Editing an antibody against the PX domain of mouse Rho GTPase-activating protein 32

The starting design is an antibody Fv whose heavy and light chains both rest against this domain, largely along its strands. All structures and binding outcomes here are predictions, with no measurements behind them.

Target: GSIQLSLSEEQNEVMKNGCESKELVYLVQIACQGKSWIVKRSYEDFRVLDKHLHLCIYDRRFSQLTELPRSDVLKDSPESVTQMLTAYLSRLSTIAGNKINCGPALTWMEIDNKG

Starting design: VH: EVQLQQSGPELVKPGASVKMSCKASGYGATSYPIHWVKQKPGQGLEWIGYIYISSGETKYNEKFKGKATLTSDKSSSTAYMELSSLTSEDSAVYYCARNRSMAYWGQGTLVTVSA VL: DIVMTQSPATLSVTPGDRVSLSCRASQSILLNLHWYRQKSHESPRLLIKYAKLSMSGIPSRFSGSGSGSDFTLSINSVEPEDVGVYYCQNSFQSPYTFGSGTKLEIK

Backbone model:
């Protein structure tokens, strides 16, 4: 079956390093072959995914996935970022089909450790 | 911290309208939907609709179209719900709640419709 | 509309019991299921979001399981403070319907 990705919501989390600041993370719901699960990913994790996809399997002109700006130049309401990532995942779901032939992307989605 | 403060109880006559408020404060107050939920005495919960305070974007349960009108005021971070043509069936506690998963709830506004 | 069916309607238990509350959706909602508890005279409180994710501050005795159309909220050792009505809710598609609730009470 198709790989489907959607943005469920965003939430703040205290970082593992114990700093006082909270990091905004995104709950991404993934459905594949009748199973569904959620992964937690930061904005930078999305940038890493985008890099892997376009190094491994996609040409930017044909994927029409928007290159994600660096966080220090990002235009910047949390609502705007949420909308951008929602659209990104929707487009990725459309072009992914049944399989993404890119190991690092499958690891990002936790597809290869489905169990 | 995230808080939702609702306006006080209303005692109103059949056929009238009532407008209640939900003031949002704390992180992300305008970037999450504010839902409205009805609970008649001794009964369960019924979703009315949502509004984003920043954009005014709304979505309604079809059951409540024509009964409920959702508006907002960005400058005061306040969502409003107006109920029109009140009947005894509209007597209930009305909650506002924030986030897609309704993580934050107001204290409720009691509406009593009595001749 | 997606119908959310909860069972049992009422559950009378002794403190320390392990209990399971059932919620069934009329169609697959994937993981878009949330559990709330409402104590007498209080607003509902979100316990578990997206079927399995516990909210901060919720005691570890609460857990959620399931996906698709069949979901369970488990309390592995009920305490007297757990009395209330438990609701499940679909967030997969509008209207975002709630179940009719399971009332948990102490014998």
């Amino acid at each position: 079956g198709s790989i489907q990705l959607s943005l469920s919501e965003e939430q703040n989390e205290v970082m593992k390093n114990g700093c006082e600041s909270k990091e905004l993370v995104y709950l991404v719901q993934i459905a594949c072959q009748g199973k569904s699960w959620i992964v937690k990913r930061s904005y930078e994790d999305f940038r890493v995914l985008d890099k892997h996809l376009h190094l491994c399997i996609y040409d930017r002109r044909f994927s029409q996935l928007t290159e994600l700006p660096r966080s220090d130049v990002l235009k910047d309401s949390p609502e705007s970022v949420t909308q951008m990532l929602t659209a990104y995942l929707s487009r990725l779901s459309t072009i992914a089909g049944n399989k993404i032939n890119c190991g690092p992307a499958l690891t990002w989605m936790e597809i290869d450790n489905k169990g | 911290e995230v808080q939702l403060q609702q306006s006080g109880p209303e005692l109103v006559k059949p056929g009238a309208s009532v407008k209640m408020s939900c003031k949002a404060s704390g992180y992300g107050a305008t970037s999450y939907p504010i839902h409205w939920v009805k609970q008649k005495p001794g009964q369960g919960l019924e979703w009315i609709g949502y509004i984003y305070i920043s954009s005014g974007e709304t979505k309604y349960n079809e059951k409540f179209k024509g009964k409920a009108t959702l508006t907002s005021d960005k400058s005061s971070s306040t969502a409003y719900m107006e109920l029109s043509s009140l009947t005894s069936e509209d007597s209930a506690v009305y909650y506002c709640a924030r986030n897609r998963s309704m993580a934050y709830w107001g204290q409720g506004t009691l509406v009593t419709v009595s001749a | 509309d997606i119908v959310m069916t909860q069972s049992p309607a009422t559950l009378s238990v002794t403190p320390g019991d392990r209990v399971s509350l059932s919620c069934r959706a009329s169609q697959s909602i994937l993981l878009n299921l949330h559990w709330y508890r409402q104590k007498s005279h209080e607003s509902p409180r979100l316990l578990i979001k997206y079927a399995k994710l516990s909210m901060s501050g919720i005691p570890s005795r609460f857990s959620g399981s399931g996906s698709g159309s069949d979901f369970t909220l488990s309390i592995n050792s009920v305490e007297p403070e757990d009395v209330g009505v438990y609701y499940c809710q679909n967030s997969f598609q509008s209207p975002y319907t709630f179940g009719s609730g399971t009332k948990l009470e102490i014998k």

Numbering is sequential along each chain, and antibody residues are marked heavy or light. The target's Glu9 forms hydrogen bonds with heavy Ser101 and light Tyr50, and a salt bridge with light Lys49. Light Leu31 lies across target Gln29 and Ser36 to Ile38, while heavy Ser54 reaches target Glu79 on a helix. Each mutant is compared with the parent sequence, the best design so far.

What happens with heavy Ser31 to Asp and heavy Ser101 to Thr? Ser31, in CDR-H1, grazes target Glu10 and Glu79, while Ser101, in CDR-H3, bonds to target Glu9 through backbone and side chain. The mutant comes out far behind in the prediction and has no reliable placement. Threonine's extra methyl may crowd Glu9, though the aspartate could also be responsible.

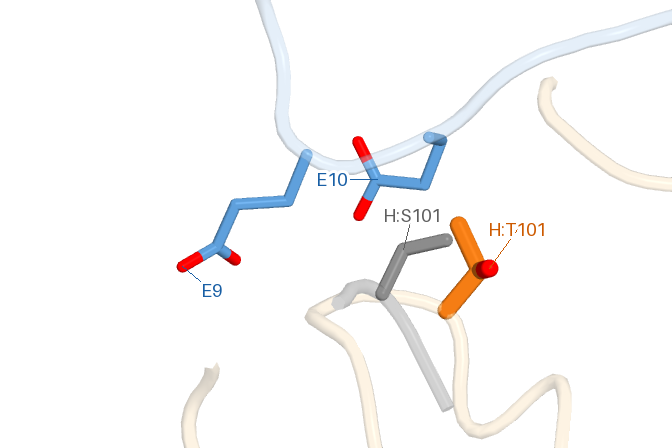
Heavy Ser101 to Thr beside target Glu9 and Glu10, with the old side chain gray, the new one orange and the target's residues blue. In every panel, a dashed line is a polar contact in that particular model; only those that persist from model to model count as bonds in the text.

How does heavy Ser54 to Asn fare with light Tyr50 to Asn? Ser54, in CDR-H2, bonds to target Glu79; Tyr50, in CDR-L2, bonds to target Ser8 and Glu9 and covers Leu27 and Ile38. Computed binding goes down sharply, and the docking is uncertain. Asparagine probably cannot replace the ring's reach and nonpolar surface.

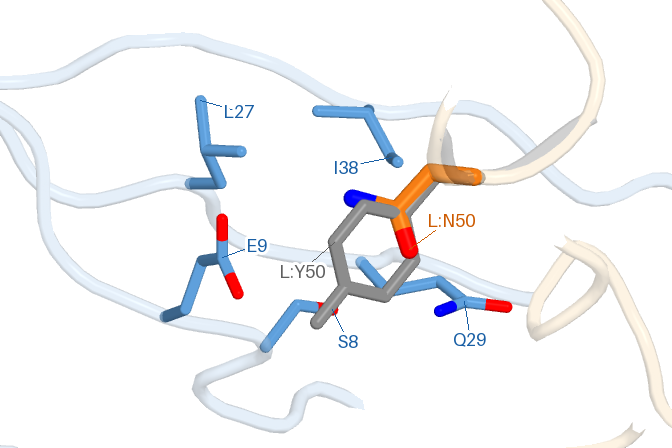
Light Tyr50 to Asn, overlaid on the parent's pose, with target Ser8, Glu9, Leu27 and Ile38.

And heavy Ser54 to Asn with light Leu30 to Tyr? Leu30, in CDR-L1, only brushes target Gln29 and Ser36. This pair is predicted to be beneficial and enters the parent sequence. Light Tyr30 rests against target Ala31, while heavy Asn54 loses the hydrogen bond to Glu79. The ring's added surface may explain the gain, and Asn54's presence here points to light Asn50 as the previous mutant's problem.

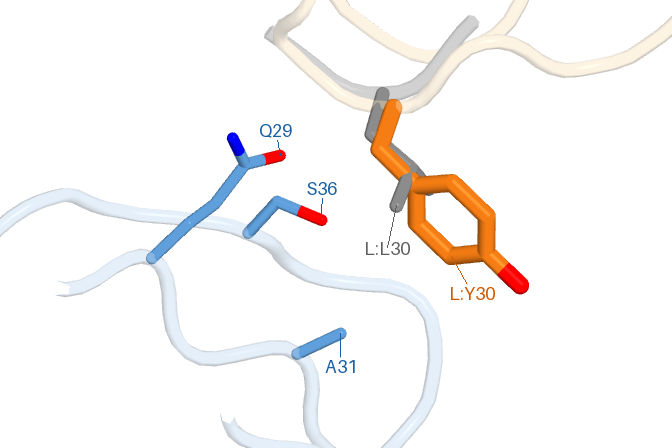
Light Leu30 to Tyr with target Gln29, Ala31 and Ser36.

What about heavy Ser31 to Asp with heavy Tyr32 to Arg? Ser31 skims target Glu10, Pro78 and Glu79, and Tyr32 leans on Glu10. The mutant comes out ahead in the prediction, and both edits are carried forward. Heavy Arg32 adds a salt bridge to Glu10 and a hydrogen bond to target Asn12; heavy Asp31 meets Pro78, though near the like-charged Glu79. Elsewhere, heavy Tyr27 gains target Ser21, and heavy Glu57 bonds to target Gln83. Charge pairing with Glu10 is a plausible contributor.

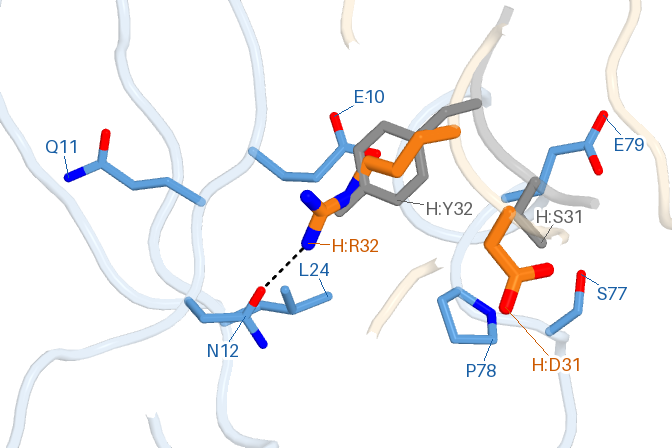
Heavy Tyr32 to Arg and Ser31 to Asp with target Glu10, Asn12, Pro78 and Glu79.

What follows from heavy Asn54 to Tyr and heavy Ser55 to Asn? Asn54 lies at the fringe of target Ser77 and Glu79, and Ser55 now hydrogen-bonds to Glu79. Computed binding drops steeply. Tyr54 presses against Glu79, but Asn55 has no lasting contact, and heavy Tyr27 leaves target Ser21 and Lys22. The new ring apparently does not repay those losses.

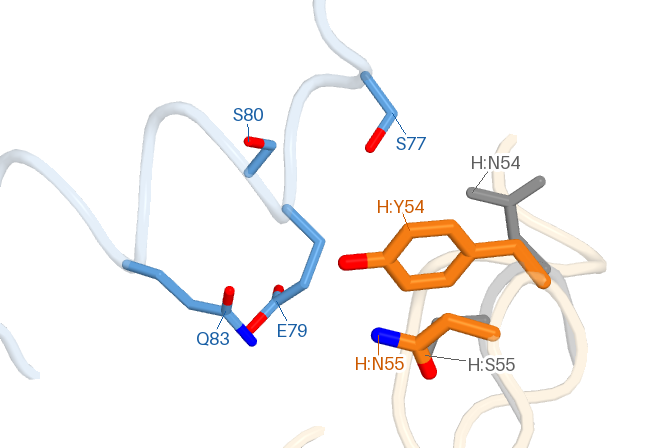
Heavy Asn54 to Tyr and Ser55 to Asn with target Ser77, Glu79 and Gln83.

What do the reversions heavy Arg32 to Tyr and light Tyr30 to Leu do? Arg32 holds target Glu10 and Asn12, and Tyr30 covers target Ala31. The mutant scores far below the parent in the prediction, with no dependable pose. At least one of these residues seems important, and heavy Asp31 may need the arginine beside it in such acidic surroundings.

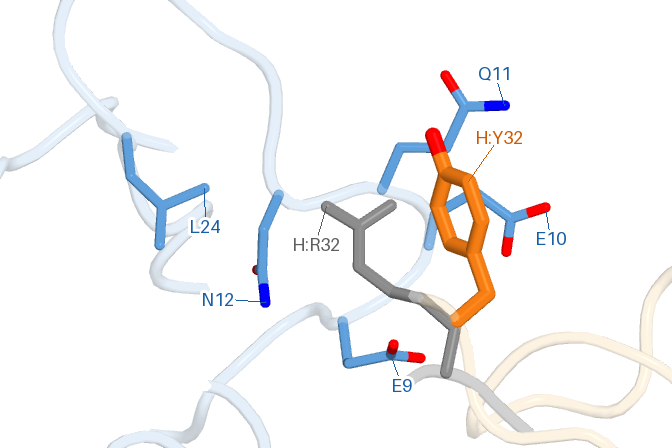
Heavy Arg32 to Tyr with target Glu10, Gln11 and Asn12.

How do heavy Ser55 to Trp and light Leu31 to Asp fare? Ser55 bonds to target Glu79; Leu31 covers target Gln29, Ser36, Trp37 and Ile38, its backbone bonding to Gln29. The pair is predicted to be very harmful. The antibody docks differently, with Trp55 making no steady contact and Asp31 of the light chain just reaching target Lys40. A charge probably suits leucine's partly nonpolar patch poorly.

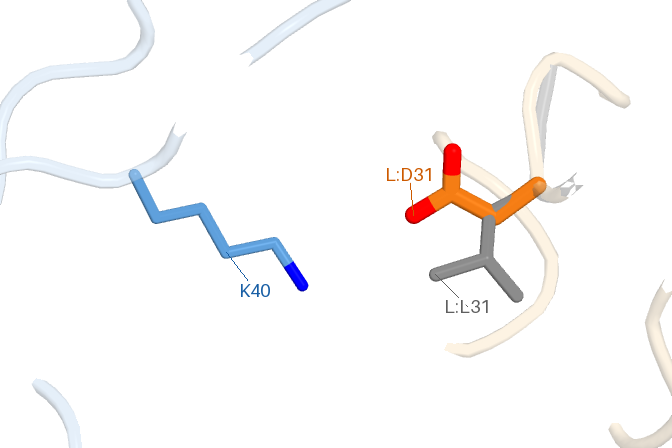
Light Leu31 to Asp near target Lys40, with the parent overlaid on the mutant's pose.

What comes of heavy Asp31 to Thr and heavy Tyr52 to Ile? Asp31 touches target Pro78 near Glu79, and Tyr52 lies against Glu79. Computed binding falls a long way. Thr31 contacts Glu79, but Ile52 hardly does; heavy Arg32 loses its bond to target Asn12, and heavy Tyr27 loses target Ser21 and Lys22. Any relief of charge repulsion seems outweighed by the looser fit.

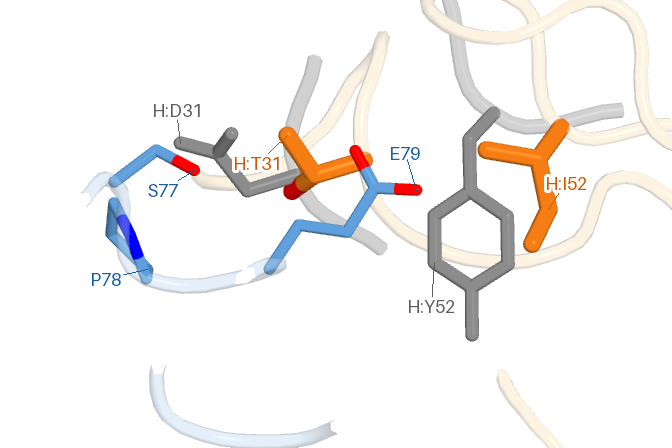
Heavy Asp31 to Thr and Tyr52 to Ile with target Ser77, Pro78 and Glu79.

What about light Asn32 to Tyr with light Lys49 to Trp? Asn32 bonds to target Gln29, while Lys49, a framework residue, pairs with target Glu9 and bonds to Gln11. These edits are predicted to be strongly deleterious, leaving the binding mode unresolved. Tryptophan cannot form the salt bridge, and either ring may be too bulky.

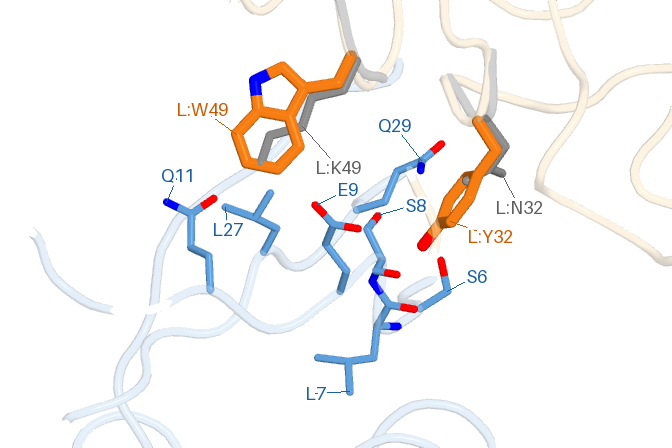
Light Lys49 to Trp and Asn32 to Tyr, overlaid on the parent's pose, with target Glu9, Gln11 and Gln29.

How does heavy Ser55 to Ile combine with heavy Glu57 to Asp? Ser55 bonds to target Glu79, and Glu57 bonds to target Gln83 while sitting near Glu79's like charge. The mutant comes out behind in the prediction. Ile55 touches Glu79 but offers no hydroxyl, and Asp57 has no stable contact, probably being too short to reach Gln83.

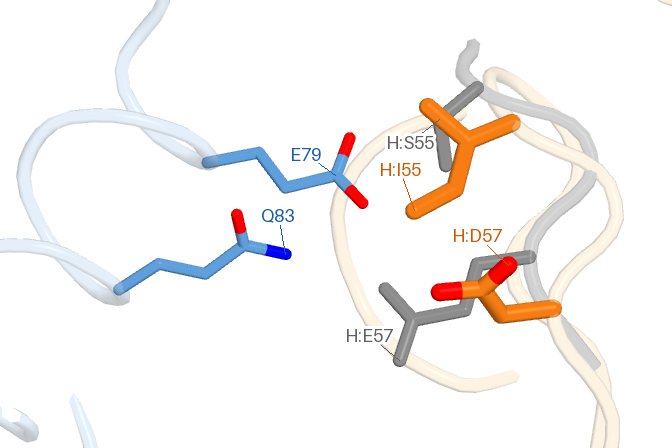
Heavy Ser55 to Ile and Glu57 to Asp with target Glu79 and Gln83.

What is the effect of light Leu31 to Met and light Tyr50 to Phe? Both old residues touch target Ile38; Leu31 also covers Gln29, Ser36 and Trp37, and Tyr50 bonds to Ser8 and Glu9. Computed binding goes far down, and no trustworthy pose emerges. Although both edits are conservative, phenylalanine lacks the hydrogen-bonding hydroxyl, and methionine may fit less snugly than branched leucine.

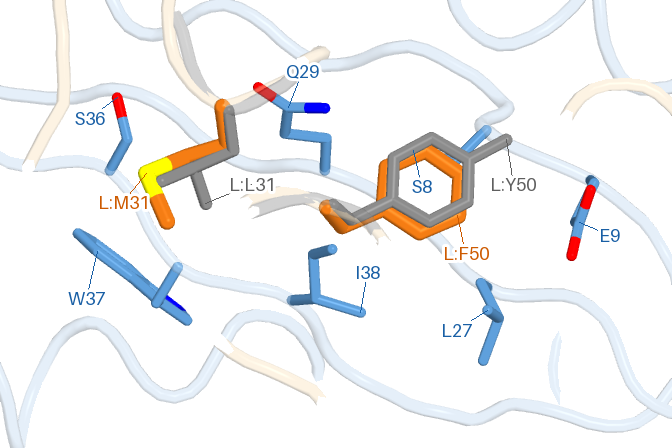
Light Tyr50 to Phe and Leu31 to Met, overlaid on the parent's pose, with target Ser8, Glu9, Gln29 and Ile38.

And heavy Tyr52 to Met with heavy Ser101 to Glu? Tyr52 flanks target Glu79, and Ser101 bonds to target Glu9. The prediction puts this mutant well below the parent and cannot place it securely. A glutamate beside Glu9 would be expected to repel it, and, like the earlier threonine, takes more room than serine.

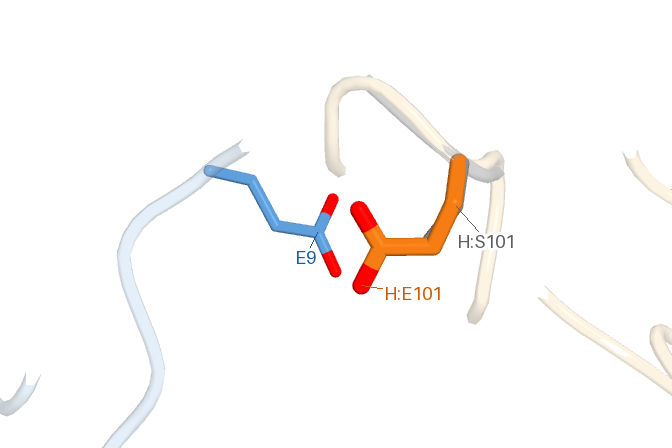
Heavy Ser101 to Glu, overlaid on the parent's pose, with target Glu9.

What do heavy Arg100 to Val and light Asn32 to Gly bring? Arg100 bonds to the backbone of target Ser8, and Asn32 to target Gln29. The pair is predicted to be highly deleterious, with the complex left ill-defined. Neither new side chain can hydrogen-bond, which may be why.

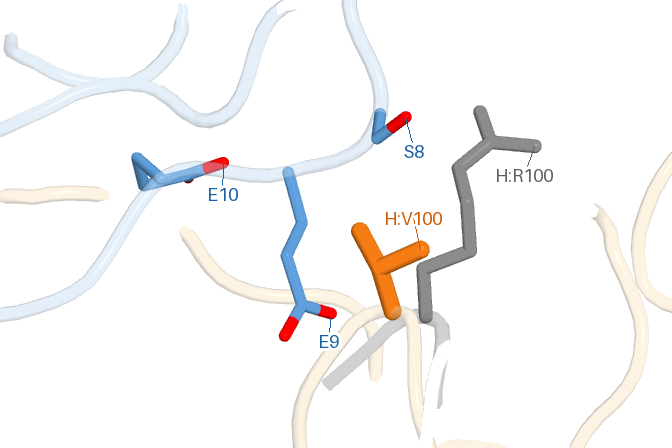
Heavy Arg100 to Val, overlaid on the parent's pose, with target Ser8, Glu9 and Glu10.

How does heavy Tyr52 to Ala do with heavy Arg100 to Gln? The old residues engage target Glu79 and the Ser8 backbone, respectively. The mutant trails far behind in the prediction. Ala52 scarcely reaches Glu79, Gln100 only brushes Ser8 and Glu9, and heavy Tyr27 and Asp31 lose contacts too. Arginine's length and charge may both matter along this acidic strand.

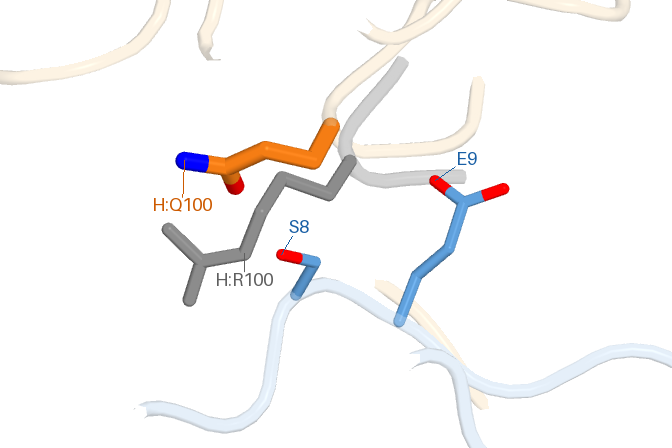
Heavy Arg100 to Gln with target Ser8 and Glu9.

What happens with heavy Ser55 to Asp and light Leu31 to Phe? Ser55 bonds to target Glu79, and Leu31 spans target Gln29 and Ser36 to Ile38. Computed binding declines greatly, and the antibody's position is uncertain. Aspartate would face a like charge, while phenylalanine may overfill leucine's space.

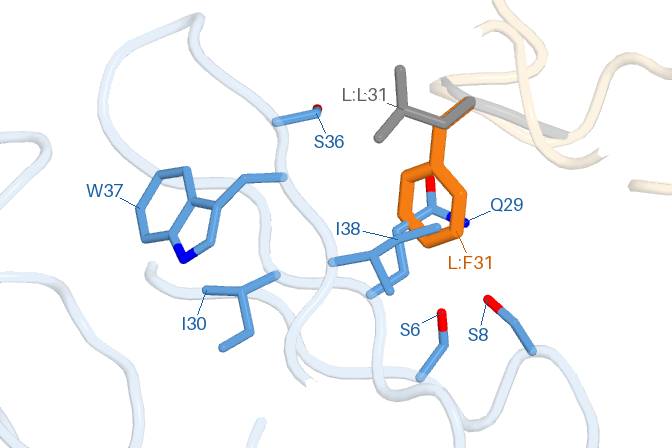
Light Leu31 to Phe, overlaid on the parent's pose, with target Gln29, Ser36, Trp37 and Ile38.

What about heavy Arg32 to Gln with heavy Glu57 to Asp? Arg32 holds target Glu10 and Asn12, and Glu57 bonds to target Gln83. These edits are predicted to be very harmful. Gln32 hydrogen-bonds to Glu10 without a salt bridge, Asp57 again loses touch, and heavy Tyr27, Asp31 and Ser55 each shed a contact. The other Asp57 mutant falls less, suggesting that arginine's charge matters.

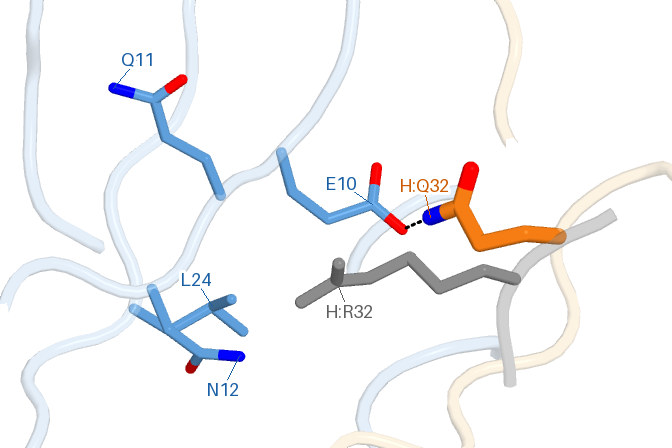
Heavy Arg32 to Gln with target Glu10, Gln11 and Asn12.

The best design overall carries heavy Ser31 to Asp, Tyr32 to Arg and Ser54 to Asn, plus light Leu30 to Tyr. It comes out far ahead of the start in the prediction, with a confidently modelled interface.

Final design: VH: EVQLQQSGPELVKPGASVKMSCKASGYGATDRPIHWVKQKPGQGLEWIGYIYINSGETKYNEKFKGKATLTSDKSSSTAYMELSSLTSEDSAVYYCARNRSMAYWGQGTLVTVSA VL: DIVMTQSPATLSVTPGDRVSLSCRASQSIYLNLHWYRQKSHESPRLLIKYAKLSMSGIPSRFSGSGSGSDFTLSINSVEPEDVGVYYCQNSFQSPYTFGSGTKLEIK

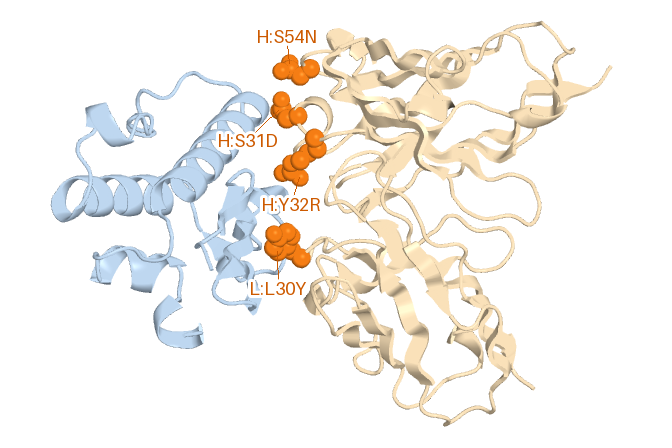
The whole final complex, with the target pale blue, the antibody pale orange and side chains that differ from the start as orange spheres.

Because edits come in pairs, the lessons for single positions are inferences. Along the target's strand from Ser8 to Asn12, the predictions favor positive charges and hydrogen-bond donors: arginine at heavy 32 and 100, lysine at light 49, a small serine at heavy 101 and tyrosine with its hydroxyl at light 50. Over target Gln29, Ala31 and Ser36 to Ile38, they favor tyrosine, leucine and asparagine at light 30, 31 and 32. At target Glu79 and Gln83, they favor a ring at heavy 52, serine at heavy 55 and glutamate's reach at heavy 57. They argue against acids at heavy 55 or 101, although heavy Asp31 and Glu57 are tolerated near Glu79, against reshaping light Leu31, and against trading hydrogen bonds for bulk.